Reshaping a nanobody against a wasp VHL beta domain protein

The target is a von Hippel-Lindau disease tumour suppressor beta domain-containing protein from Vespidae.

Target sequence: MAENEVPFLRSLDNSQISFVRFTNCTTRTVALYWIDYQGQAISYGTLYPGSYVDIDTFVTHPWIFVDDETKERFLVNQRDVFFPEPWLEKYLNARRQYLPHRIDRTNAKIMIPMYTLLELSLRAIQNSLKYKEQVYKLDIPRSLQYELATRLPSKNNNQEDS

Starting nanobody, numbered sequentially like the target: QVQLQESGGGLVQAGGSLRLSCAASGRTSSLFRMGWFRQAPGKEREFVAAVILNFGTTYYADSVKGRFTISRDNAKNTVFLQMNSLKPEDTAVYYCAGAPPPGSPSRSGDYDYWGKGTQVTVSS

All structures here are computed, and each swap's effect is inferred from those predictions rather than measured.

What does isoleucine in place of the binder's Tyr59 do to binding? This CDR2 tyrosine hydrogen-bonds to the backbone of target Ser43. The predicted effect is strongly negative, and the candidate finds no reliable pose. Isoleucine has no hydroxyl, so losing that bond is a plausible cause.

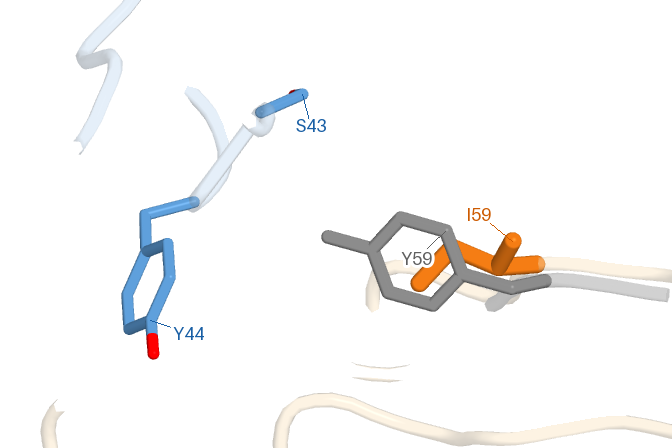
Isoleucine (orange) in place of Tyr59 (gray), with target Ser43 and Tyr44 (blue). Only one of the repeated predictions is pictured each time, with dashes for its possible hydrogen bonds; some don't hold up in repeat predictions, and the text doesn't count them.

Is the target bound more firmly with leucine in place of Phe32, a CDR1 residue resting on target Tyr44 and Ile55? No, it is predicted to be held about as firmly as by the parent, the best design so far, which stays. Leucine keeps only the Tyr44 contact, suggesting that reaching Ile55 matters little.

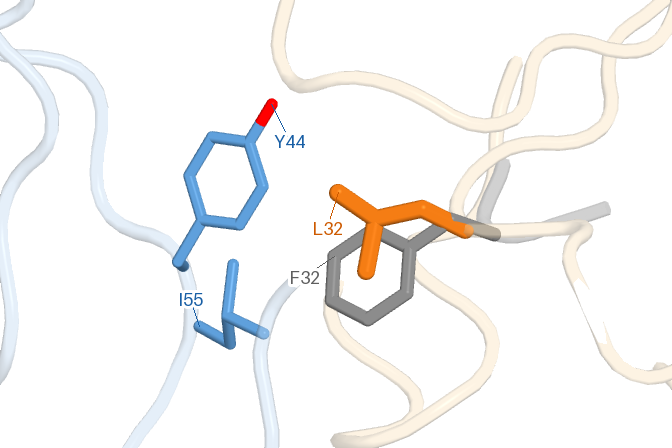
Leucine in place of Phe32, with target Tyr44 and Ile55.

How does methionine in place of Asn54, which in CDR2 only grazes target Val53 and Asp54, alter recognition? Predicted recognition worsens. Methionine does settle against Val53, so the contacts don't explain the decline.

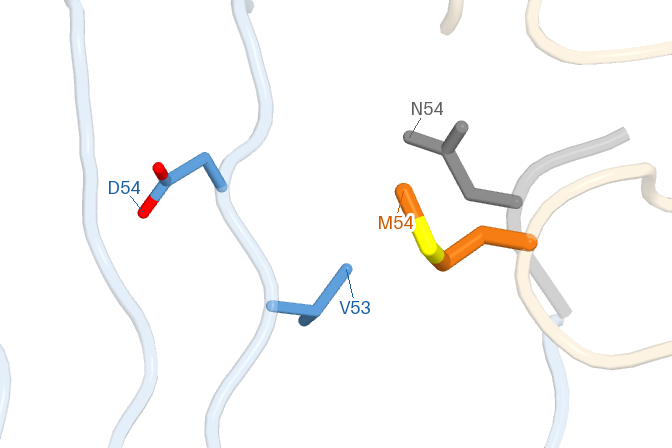
Methionine in place of Asn54, with target Val53 and Asp54.

Does asparagine in place of Gly103 loosen the binder's hold? This CDR3 glycine hydrogen-bonds through its backbone to target Tyr44. Yes, the predicted hold is much weaker, and no dependable pose emerges. The loop may need glycine's small size or its unusual backbone freedom here.

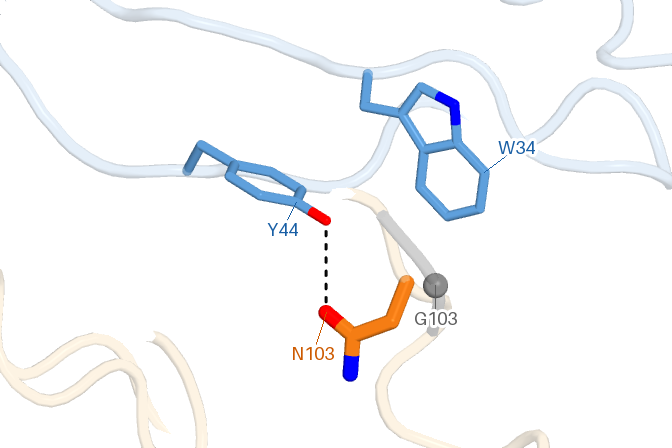
Asparagine in place of Gly103, with target Trp34 and Tyr44.

What is the effect of methionine in place of Asn54 together with serine in place of Phe55? The asparagine skims target Val53 and Asp54, while the CDR2 phenylalanine lies across target Tyr44, Gly45, Thr46, Leu47 and Val53. The prediction is sharply negative, with no convincing placement on the target. Methionine alone already does harm, and removing a broad ring probably adds to it.

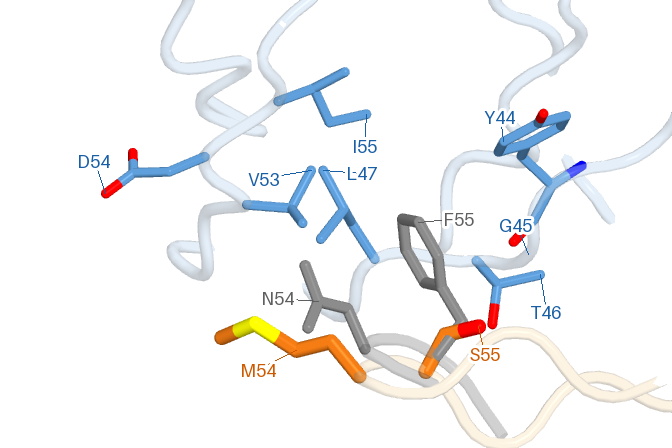
Methionine at 54 and serine at 55, overlaid on the parent's pose, with target Tyr44 through Leu47 and Val53.

Do serine in place of Pro100 and phenylalanine in place of Pro101 give a firmer grip than the parent's? In CDR3, Pro100 has no lasting target contact and Pro101 just brushes target Asp56 and Phe58. Yes, the modelled grip is firmer, and this candidate becomes the parent.

Phe101 lies against target Ile17, Asp56 and Phe58, Ser100 grazes Asp56, and the binder's Pro102 gains contact with target Tyr44. A ring covering hydrophobic surface is an appealing explanation, though the two swaps share the credit.

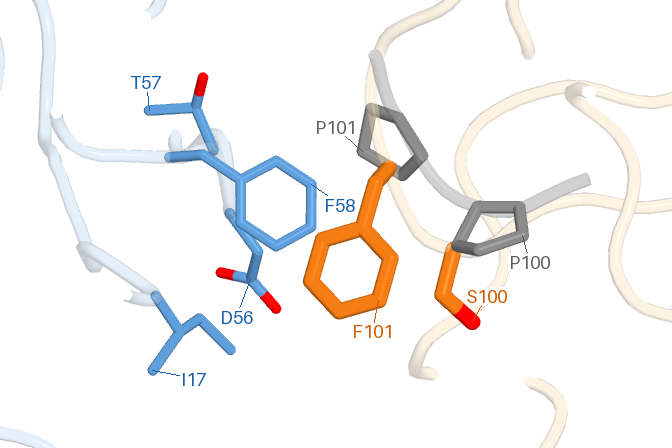
Serine at 100 and phenylalanine at 101, with target Ile17, Asp56 and Phe58.

How does recognition change with serine in place of Phe55 and proline back in place of Phe101? In this parent, Phe55 covers target Leu32, Tyr44 through Leu47, and Val53, while Phe101 meets Ile17, Asp56 and Phe58. Predicted recognition worsens greatly.

Ser55 touches target Ser43 and hydrogen-bonds to its backbone, and Pro101 keeps only Phe58. The binder's Thr57 loses its bond to the target Tyr44 backbone, and its Pro105 leaves target Ile42. The few contacts gained elsewhere apparently cannot make up for two missing rings.

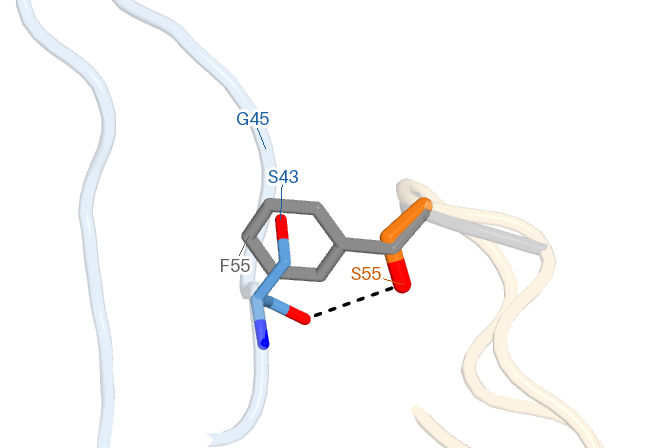
Serine in place of Phe55, with the parent overlaid on the new pose, beside target Ser43 and Gly45.

Is the hold reduced by leucine in place of Phe55 and methionine in place of Phe101, the rings covering the target's Tyr44 and Phe58 patches respectively? Yes, the predicted hold is weaker.

Met101 keeps the same partners, but Leu55 reaches only target Tyr44, Gly45 and Val53. The binder's Thr57 gains a bond to the target Gly45 backbone. Hydrophobic character alone seems insufficient, although either swap could be responsible.

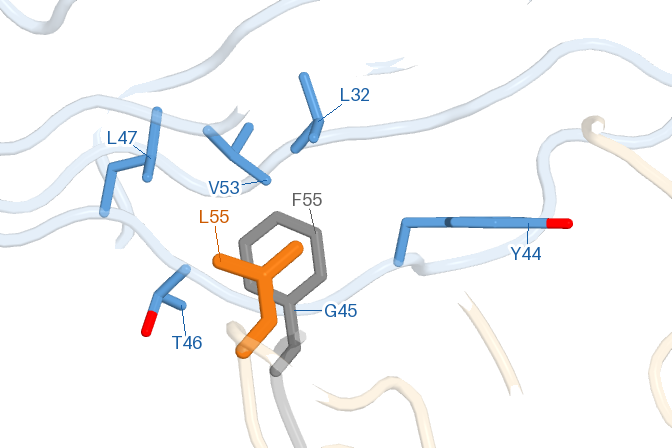
Leucine in place of Phe55, with target Leu32, Tyr44 through Leu47, and Val53.

What do glutamate in place of Pro102 and glutamine in place of Ser104 do to binding? The proline nestles among target Trp34, Tyr44, Ile55, Thr57 and Trp63, and the serine lightly touches Trp34. The computed effect is strongly negative.

Glu102 keeps most of those neighbours and hydrogen-bonds to target Thr57 and His61, while Gln104 bonds to target Asp36. Burying a charge among aromatic rings may cost more than the new bonds repay, though the glutamine could contribute too.

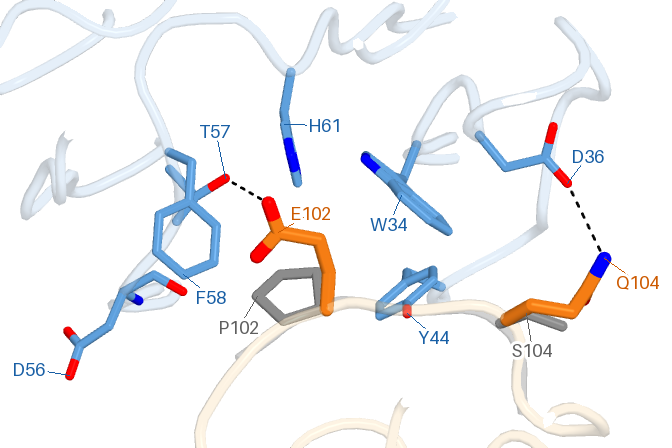
Glutamate at 102 and glutamine at 104, with target Trp34, Asp36, Thr57 and His61.

Is the target held more firmly with glycine in place of Pro102, in that aromatic pocket, and proline in place of Ser104, at the edge of target Trp34? No, it is predicted to be held far less firmly, and the pose is uncertain. Glycine would leave the pocket empty, and moving the rigid proline could distort the loop.

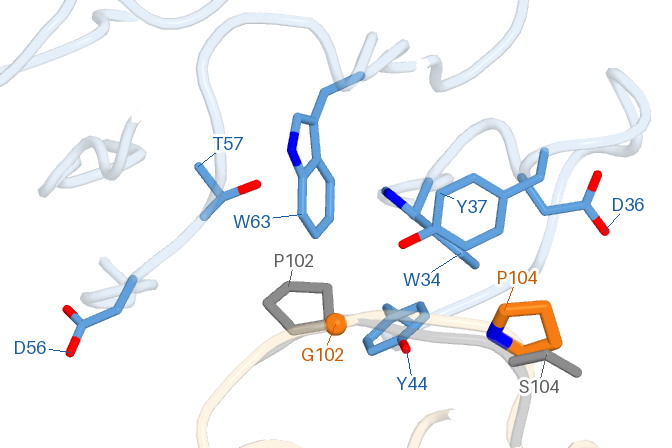
Glycine at 102 and proline at 104, overlaid on the parent's pose, with target Trp34, Tyr44 and Trp63.

How is recognition altered by phenylalanine in place of Ser104 and glutamate in place of Asp110? These CDR3 residues make only glancing contact with target Trp34 and Tyr37, respectively. Predicted recognition falls steeply, leaving no trustworthy pose. Both side chains grow, so crowding is possible, but neither can be singled out.

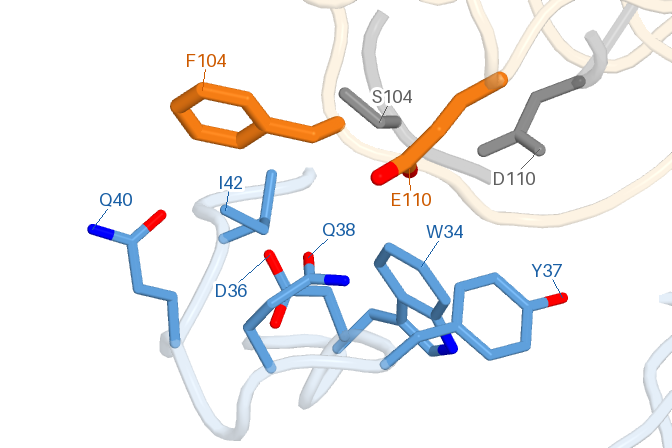
Phenylalanine at 104 and glutamate at 110, with target Trp34, Asp36 and Tyr37.

Does valine in place of Pro102, amid target Trp34, Tyr44, Ile55, Thr57 and Trp63, reduce the hold? No, the predicted hold becomes much firmer, and this candidate is the new parent.

Valine keeps all those partners except Ile55 and forms a backbone-to-backbone hydrogen bond with target Asp56. The binder's Phe101 now also reaches target Phe19 and Thr57, and its Tyr59 meets target Ile42. Unlike proline, valine has a backbone NH to donate, and unlike glycine or glutamate, it offers a compact hydrophobic side chain. That combination probably explains the gain.

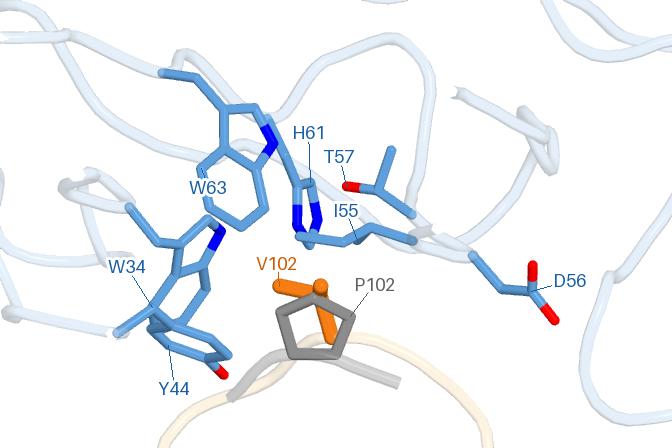
Valine in place of Pro102, with target Trp34, Tyr44, Asp56, Thr57 and Trp63.

What is the effect of serine in place of Phe55 on its own, where the ring spans target Tyr44 through Leu47 and Val53? It is predicted to be heavily negative.

Serine touches only target Ser43, and the binder's Phe32 and Thr57 both lose hold of target Tyr44. New contacts appear, including a bond from the binder's Asn54 to the Tyr44 backbone, but do not compensate. This isolated swap suggests that the ring also keeps its neighbours seated.

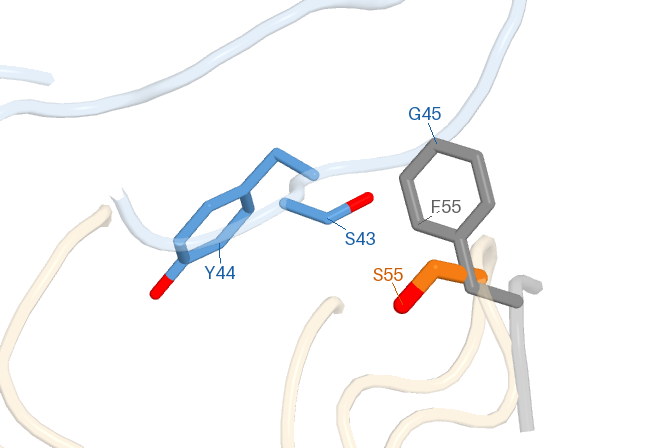
Serine in place of Phe55, with the parent overlaid on the new pose, beside target Ser43, Tyr44 and Gly45.

Do lysine in place of Phe55 and leucine in place of Gly103 tighten the grip? The ring lies over target Tyr44 and its neighbours, and the glycine backbone bonds to that same tyrosine. No, the modelled grip is far looser, with no credible pose. Charge on a largely nonpolar patch and bulk at the glycine could each be responsible.

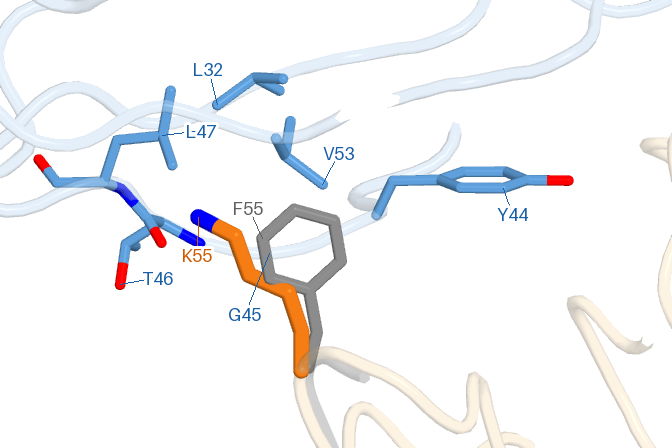
Lysine in place of Phe55, overlaid on the parent's pose, with target Tyr44 through Leu47 and Val53.

How do serine in place of Gly103 and serine in place of Asp110 change recognition? The glycine bonds to target Tyr44, and in this parent the aspartate both rests on and hydrogen-bonds to target Tyr37. Predicted recognition is much poorer.

Ser103 keeps the backbone bond, but Ser110 has no stable contact. The binder's Arg107 leaves target Tyr37, and its Phe101 slips off target Phe19 and Thr57, although its Asn54 gains a bond to the target Asp54 backbone. CDR3 seems to sit less snugly, through either swap or both.

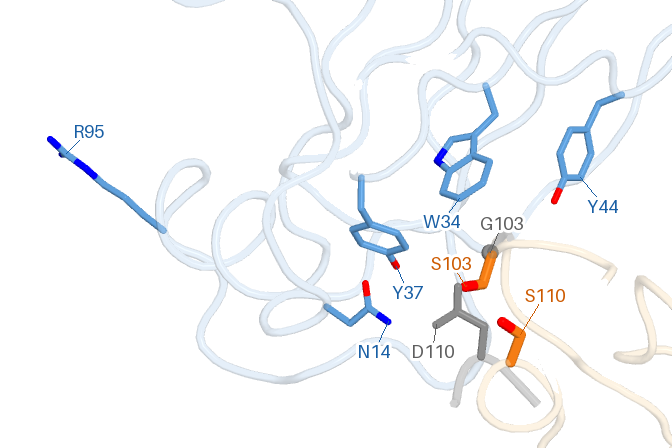
Serines in place of Gly103 and Asp110, with target Trp34, Tyr37 and Tyr44.

The best design overall carries Ser100, Phe101 and Val102. It is predicted to bind far better than the starting nanobody, with a confidently modelled interface.

Final sequence: QVQLQESGGGLVQAGGSLRLSCAASGRTSSLFRMGWFRQAPGKEREFVAAVILNFGTTYYADSVKGRFTISRDNAKNTVFLQMNSLKPEDTAVYYCAGASFVGSPSRSGDYDYWGKGTQVTVSS

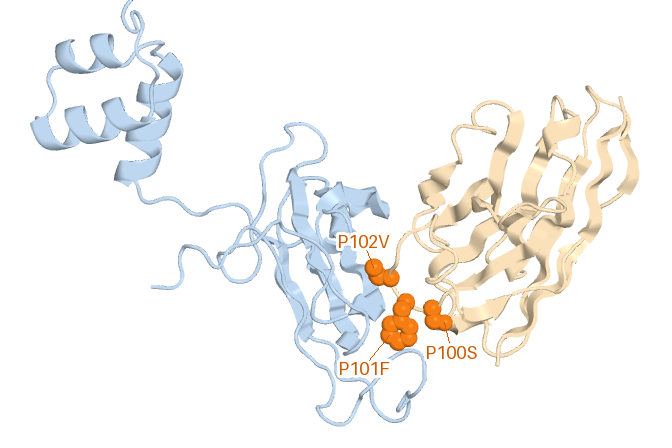
The final complex, with the target pale blue, the binder pale orange and the changed side chains as orange spheres.

The predictions favor a binder that covers the target's strands with hydrophobic side chains and hydrogen-bonds to their exposed backbone. In CDR2, that means a broad ring at 55 over target Tyr44 through Leu47 and Val53, with Thr57 and Tyr59 bonding to the backbone of target Tyr44 and Ser43. In CDR1, position 32 accepts phenylalanine or leucine.

In CDR3, they favor phenylalanine at 101, alongside Ser100, against target Ile17, Phe19 and Phe58. Position 102 does best with valine, small and hydrophobic between target Trp34, Tyr44 and Trp63, with a backbone free to bond to target Asp56. Glycine is preferred at 103, and Ser104 and Asp110 are best kept, though those two are only ever changed in combination.

The predictions argue against shrinking Phe55, enlarging Gly103, and putting methionine at 54 or isoleucine at 59. More tentatively, they warn against charge at 55 or 102, where even added hydrogen bonds may not repay the loss of a good hydrophobic fit.